Mutating a nanobody against an anti-sigma factor antagonist

The target, a bacterial anti-sigma factor antagonist or one domain of it: MEFKLEERSQGDVVVLDVRGNLDVQSAPTLKVRLDSLVNFGHQKIVLNLSDVGFIDSTGVGSLIYAQKIINPIKGGLRIIGITPRNLNVFSVMNLTDVFSIMKTEEAAVGSFHRDDSTVH

The starting nanobody: QVQLVESGGGLVQPGGSLRLSCAASGITGPLVGTGWYRQAPGKQRELVARSVLDIYTKYADSVKGRFTISRDNDKSTVYLQMNSLKPEDTAVYYCNIVTMAFGTSIVEESWGQGTQVTVSS

Predicted starting complex, target first:
Amino acid sequence: MEFKLEERSQGDVVVLDVRGNLDVQSAPTLKVRLDSLVNFGHQKIVLNLSDVGFIDSTGVGSLIYAQKIINPIKGGLRIIGITPRNLNVFSVMNLTDVFSIMKTEEAAVGSFHRDDSTVH
Amino acid sequence: QVQLVESGGGLVQPGGSLRLSCAASGITGPLVGTGWYRQAPGKQRELVARSVLDIYTKYADSVKGRFTISRDNDKSTVYLQMNSLKPEDTAVYYCNIVTMAFGTSIVEESWGQGTQVTVSS
């Protein structure tokens, strides 16, 4: 499965659609893209994992990296689309306490605007 | 088979210190998670400290500033340094590790048998 990243915009929120596996071969590509987004001033990022195959230990590391580089005060990282294959990784490692995991893209995007108003 | 052996528990006075150790053997994949949990009588097991890939660490609010999780990379040993102990820290403490193989989302969670910590005058 070829690793691929596609960007979409929802106002000031970037939705990054991830396809393929998160592992030693793909983690650098994800990290470079996230660095670019942050360097261009994007502060509100949603990672869509619905087309991700597996996430191994290196893949987990790349997600923790993403969490660290995106300033939670100015925005933050949201994760959606965790597949049944990958659900156990997140639950057993208690990653639900590390990441802001949302059920839908709409919930993830809306979570950045909860203090003022909901944008629809 | 992964086996975890905890040690270092015991009876200690309030304000005292203990260091719990968890020796792991039989690990067959990358170690991605380490943690300590505790269970007091009549209560649910709760997270005390967790480390993910040695780059993310979380502590329960009740132990922040007093407890420190660490590990010895060479010896597959996980530690919990407990300072300024209080009676409410009395519990059975359990070591937890999580391993996963490369190229898969398969994880294996392993638990120790527990070690008693009693904080009493």
């Amino acid at each position: 499965m070829e690793f691929k990243l596609e960007e979409r915009s929802q106002g000031d929120v970037v939705v990054l659609d991830v396809r393929g596996n998160l592992d030693v071969q793909s983690a650098p590509t994800l990290k470079v893209r996230l660095d670019s987004l942050v360097n261009f001033g994007h502060q509100k990022i949603v990672l869509n994992l619905s087309d991700v195959g597996f996430i191994d230990s290196t893949g987990v590391g790349s997600l923790i990296y993403a969490q660290k580089i995106i300033n939670p005060i100015k925005g933050g990282l949201r994760i959606i689309g965790i597949t049944p294959r990958n659900l156990n990784v997140f639950s057993v490692m208690n990653l639900t306490d590390v990441f802001s995991i949302m059920k839908t893209e709409e919930a993830a995007v809306g979570s950045f605007h909860r203090d003022d108003s909901t944008v629809h | 088979q992964v086996q975890l052996v905890e040690s270092g528990g015991g009876l200690v006075q309030p304000g005292g210190s203990l260091r719990l150790s968890c020796a792991a053997s039989g690990i067959t994949g990358p170690l991605v998670g380490t943690g300590w949990y505790r269970q007091a009588p009549g209560k649910q097991r709760e997270l005390v400290a967790r480390s993910v890939l040695d780059i993310y660490t979380k502590y329960a609010d009740s132990v922040k500033g007093r407890f420190t999780i660490s590990r010895d990379n060479d010896k597959s040993t996980v530690y919990l340094q407990m300072n300024s102990l209080k009676p409410e820290d009395t519990a059975v403490y359990y070591c937890n590790i999580v391993t996963m193989a490369f190229g898969t989302s398969i994880v294996e969670e392993s638990w120790g048998q527990g070690t008693q910590v009693t904080v009493s005058s």

Residues are numbered sequentially along each chain, not by an antibody scheme. All structures and outcomes here are predicted, and none is measured.

The site includes a largely hydrophobic helical surface of the target: V60, I64, V89, V92, M93, L95 and V98. Around it lie the target's F54–S57 segment and polar residues such as K68, R85, N86 and N94. The binder's CDR2 covers the I64 side, while CDR3 runs across V89 and V92 to D56 and R85.

Trial 1. The variant with R50→E in CDR2 and S105→R in CDR3 is predicted to bind far less avidly than the starting design. The binder's R50 only grazes the target's M93 and N94, while S105 hydrogen-bonds to the target's N86 and I55 backbone, beside R85. An arginine there could crowd the site and repel R85, but the variant cannot be placed reliably and neither mutation is tested alone. Both are dropped.

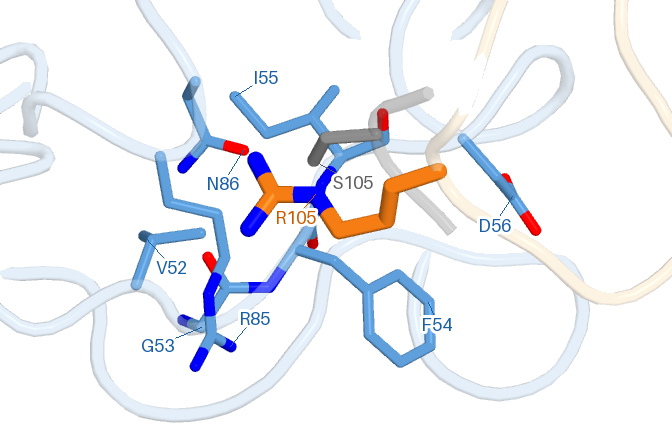
S105→R laid onto the starting pose near the target's I55, R85 and N86, with the old side chain gray, the new one orange and target residues blue. In every panel, a dashed line is a polar contact in that particular model; the description keeps to bonds found in a majority of the models.

Trial 2. Where M100→N is made in CDR3, predicted affinity slips. Methionine lies against the target's D56, S57 and V89. The shorter, polar asparagine adds a hydrogen bond to the S57 backbone but no longer reaches V89, and the binder's V98 loses the target's M93. The new bond apparently does not repay the lost hydrophobic contact, and M100 stays.

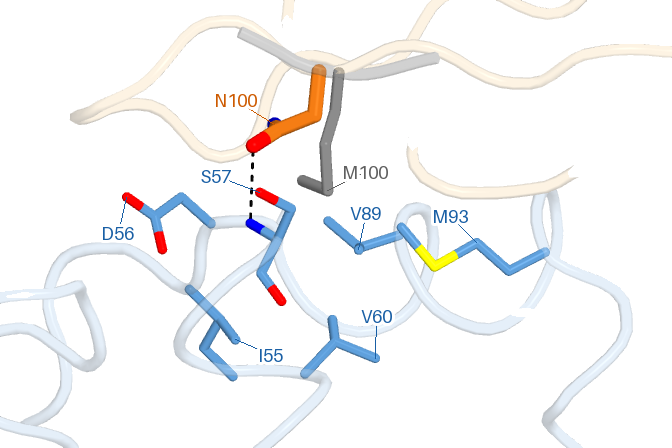
M100→N with the target's D56, S57, V89 and M93.

Trial 3. The predicted effect of I55→L in CDR2 is stronger binding. Both residues rest against the target's I64 and hydrogen-bond to K68 through their backbone, so the contacts do not explain the gain. Leucine branches farther from the backbone and may simply fit the helix more comfortably. This becomes the best design so far.

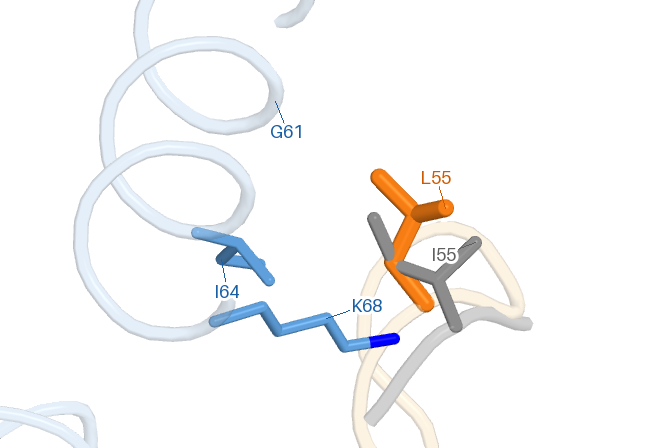
I55→L with the target's G61, I64 and K68.

Trial 4. With G103→R and I106→D in CDR3, the variant is expected to bind more avidly than the best design so far. The binder's R103 keeps the glycine's backbone hydrogen bond to the target's D56, and adds a salt bridge to D23 and contact with F54. D106 forms a salt bridge to the target's R85, where isoleucine had no lasting partner. Elsewhere, the binder's R50 gains a hydrogen bond to N94 and its L53 and Y56 reach S57 and L95, though V107 loses N88. Matching the target's charges plausibly helps, but the credit cannot be divided. Both mutations are carried forward.

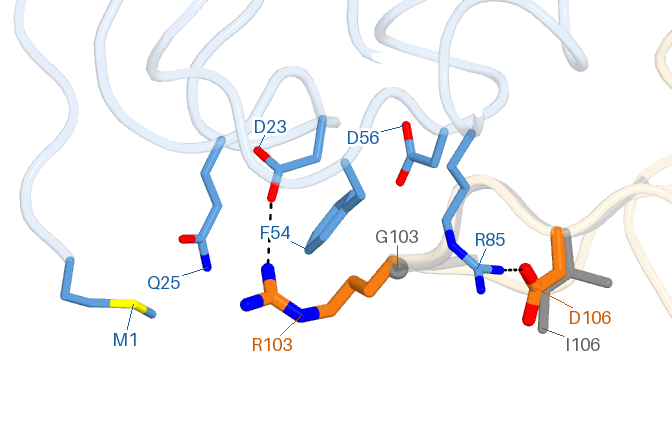
G103→R and I106→D with the target's D23, F54, D56 and R85.

Trial 5. Where D106→E and V107→T are made together, predicted affinity is preserved. Glutamate keeps the salt bridge to the target's R85. Threonine, shaped much like valine, still meets the target's V89 and V92, which may be why its hydroxyl is tolerated. Neither mutation is kept.

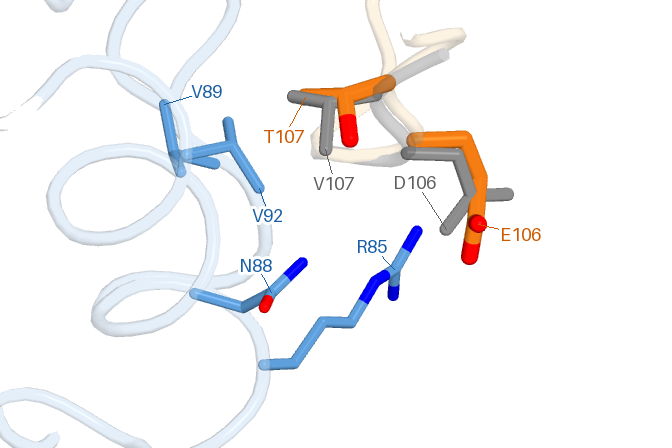
D106→E and V107→T with the target's R85, N88, V89 and V92.

Trial 6. The expected effect of D106→E alone is that binding gets neither stronger nor weaker. This time the longer glutamate makes no persistent contact with the target. Since the bridge to the target's R85 can lapse without apparent cost, it is probably not essential. D106 stays.

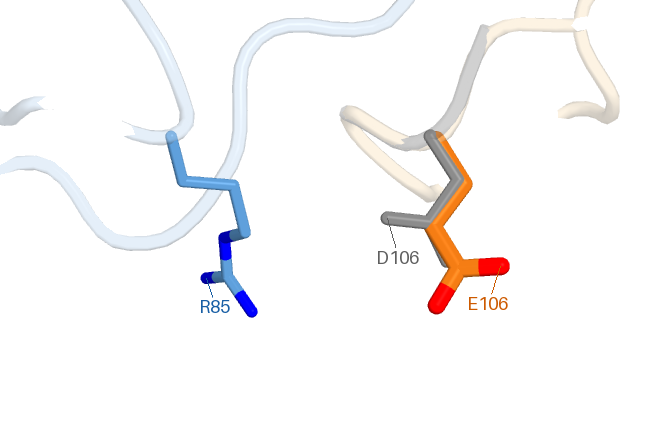
D106→E with the target's R85.

Trial 7. The Y56→L variant, altered in CDR2, is predicted to bind about as well as the best design so far. Leucine covers the target's I64, L95 and V98 just as tyrosine does, and the binder's K58 picks up a hydrogen bond to the N94 backbone. This patch seems to want a hydrophobic partner without requiring a ring. Y56 is retained.

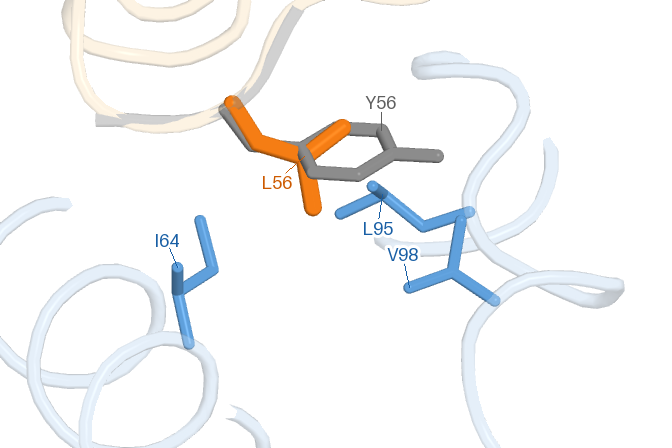
Y56→L with the target's I64, L95 and V98.

Trial 8. Where A101→K and T104→Y are made in CDR3, predicted affinity falls sharply. Both original residues only brush the target's F54–D56 stretch. The lysine finds no stable partner, while the tyrosine's backbone hydrogen-bonds to the target's R85. Farther away, the binder's R50 loses its bond to N94, and its V52 and V98 lose M93. The larger side chains may shift the binder off the hydrophobic surface, though either could be responsible. Both are discarded.

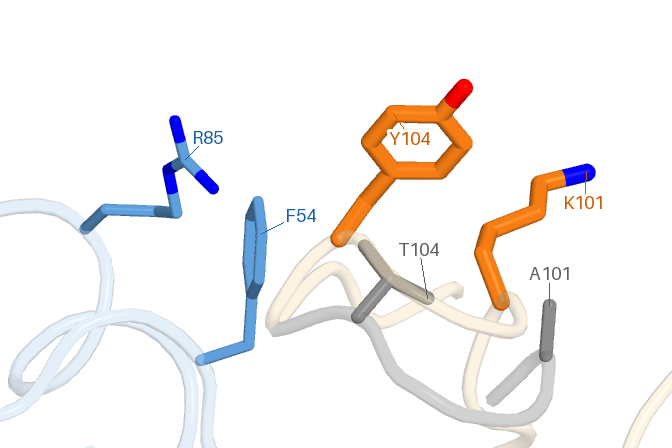
A101→K and T104→Y with the target's F54 and R85.

Trial 9. Together, A101→N, R103→M, S105→E and D106→W are predicted to give much weaker binding. No dependable bound arrangement emerges, so only the old contacts can guide us. The mutations remove the charges that pair with the target's D23 and R85, and replace the serine bonded to its I55 and N86. The loss cannot be assigned to any one of them, and none is kept.

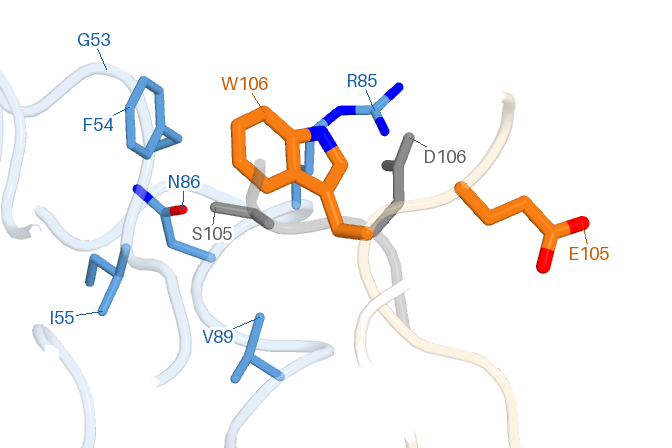
S105→E and D106→W laid onto the earlier pose, near the target's F54, I55, R85 and N86.

Trial 10. The F102→Y variant, altered in CDR3, is predicted to bind about as well as the best design so far. Phenylalanine skims the target's D56, and tyrosine skims D56 and S57. The binder's L53 and Y56 lose touch with S57 and I64, at no evident cost. Position 102 appears too peripheral for an added hydroxyl to matter, and the mutation is set aside.

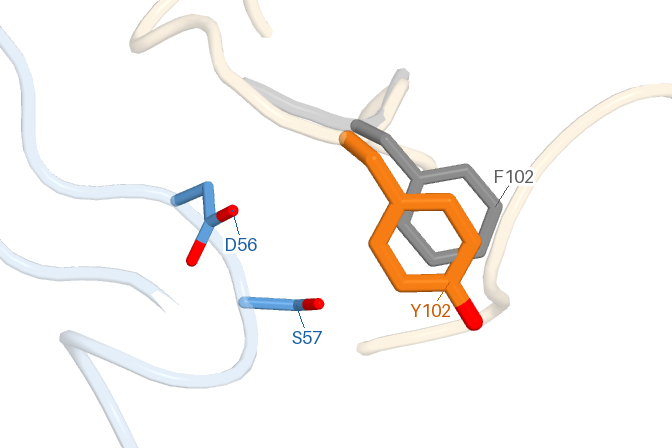
F102→Y with the target's D56 and S57.

Trial 11. Where S105→Y is made, predicted affinity drops steeply. Serine sits against the target's F54 and R85 and hydrogen-bonds to I55 and N86. Tyrosine meets F54 and D56 but makes neither bond. The binder's T104 gains a backbone bond to R85, but its R50 now touches N94 without bonding, and its V32 and V52 lose S57 and M93. This single mutation suggests that position 105 fills a tight polar niche, where a ring unsettles the wider interface. S105 stays.

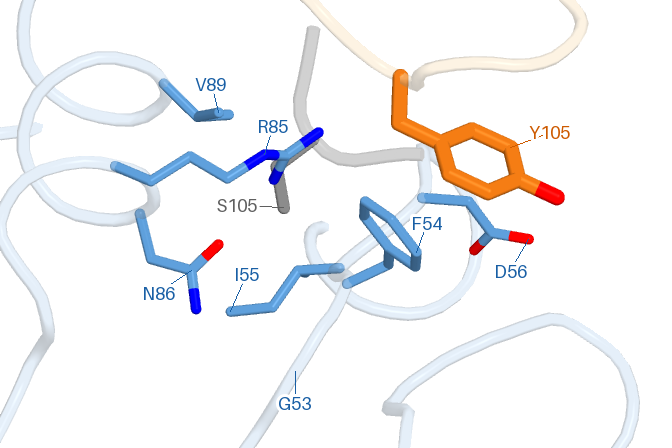
S105→Y with the target's F54, I55, D56, R85 and N86.

Trial 12. The computed effect of R50→M, L55→Y, F102→G and T104→N is that binding gets far weaker. The variant's position on the target is uncertain. Methionine cannot make the binder's R50 hydrogen bonds to the target's N94 and V92 backbone. Tyrosine may crowd the helix at the target's G61, where leucine rests, and glycine may loosen CDR3. Residue 104 had only slight contact. These possibilities cannot be separated, and all the mutations are dropped.

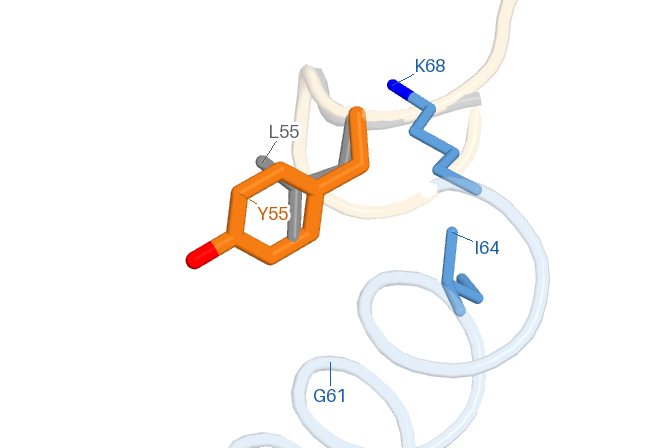
L55→Y with the target's G61, I64 and K68.

Trial 13. The Y56→F variant is expected to bind about as avidly as the best design so far. Phenylalanine keeps the contacts with the target's I64, L95 and V98, and the binder's K58 again bonds to the N94 backbone. As with leucine, the result suggests that the tyrosine hydroxyl contributes little. Y56 remains.

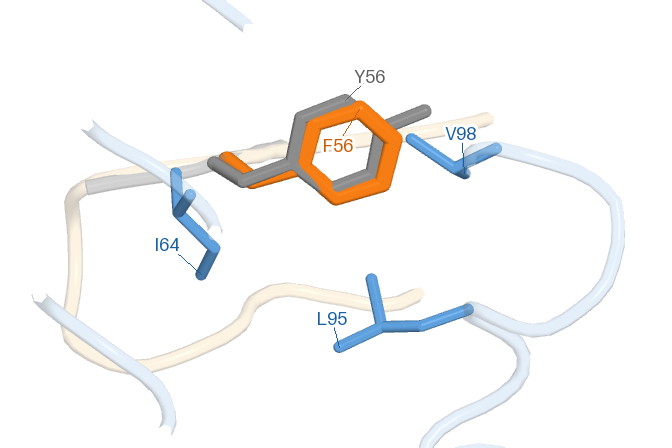
Y56→F with the target's I64, L95 and V98.

Trial 14. Where P30→R, K58→Y, F102→P and E108→Q are made, predicted affinity climbs. In CDR1, proline only grazes the target's S57, whereas arginine lies against it and forms a hydrogen bond. Y58 gives up the lysine's salt bridge to the target's D97, P102 still just brushes D56, and residue 108 has no lasting contact before or after. The binder's R30 offers the most visible explanation, though proline might also stiffen CDR3, and no mutation is isolated. All are carried forward.

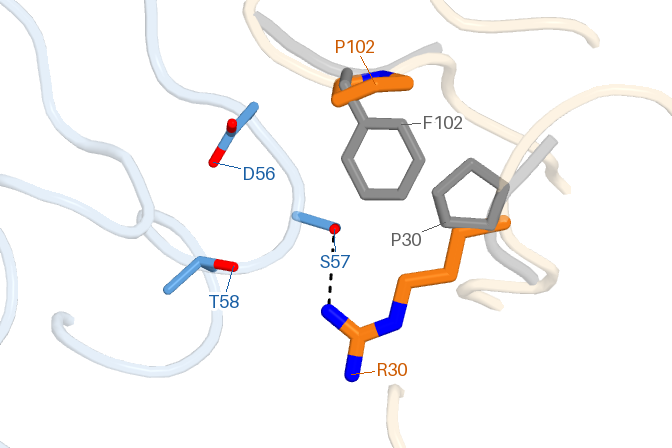
P30→R and F102→P with the target's D56, S57 and T58.

Trial 15. The predicted effect of S105→W is much weaker binding. The variant cannot be seated on the target with any certainty. Tryptophan lacks the hydroxyl with which serine can bond to the target's I55 backbone and N86, and it is probably too bulky for the space between F54 and R85. This agrees with every other variant that enlarges position 105, and S105 is retained.

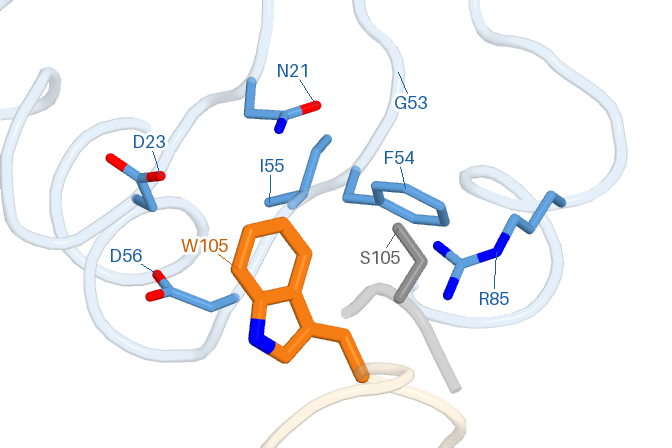
S105→W laid onto the earlier pose, near the target's F54, I55, D56 and R85.

The best design overall comes from trial 14 and carries P30→R, I55→L, K58→Y, F102→P, G103→R, I106→D and E108→Q. It has a confidently modelled interface and is predicted to bind far more strongly than the starting design.

Its sequence: QVQLVESGGGLVQPGGSLRLSCAASGITGRLVGTGWYRQAPGKQRELVARSVLDLYTYYADSVKGRFTISRDNDKSTVYLQMNSLKPEDTAVYYCNIVTMAPRTSDVQESWGQGTQVTVSS

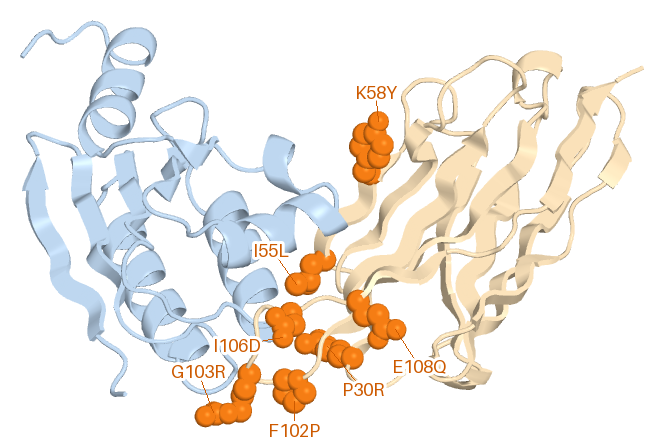
The final complex, with the target pale blue, the binder pale orange and the side chains that differ from the start as orange spheres.

Against this target, the predictions favor hydrophobic cover for the helical surface. On the binder, that means leucine at 55 against I64, methionine rather than asparagine at 100 to reach V89, and tyrosine, phenylalanine or leucine at 56 over L95 and V98. The binder's V52 and V98, never mutated here, cover M93.

Among polar contacts, the clearest preference is for the binder's small S105, bonded to the target's I55 backbone and N86. The favored design also has arginines at 30, 50 and 103, facing the target's S57, N94 and D23, although none is tested alone. Position 106 accepts either acidic residue near R85, position 102 has some latitude, and the bridge to the target's D97 appears expendable.

The predictions argue against bulk at binder position 105, against enlarging 101 and 104 together, and against gaining a hydrogen bond at the expense of contact with the target's V89 and M93.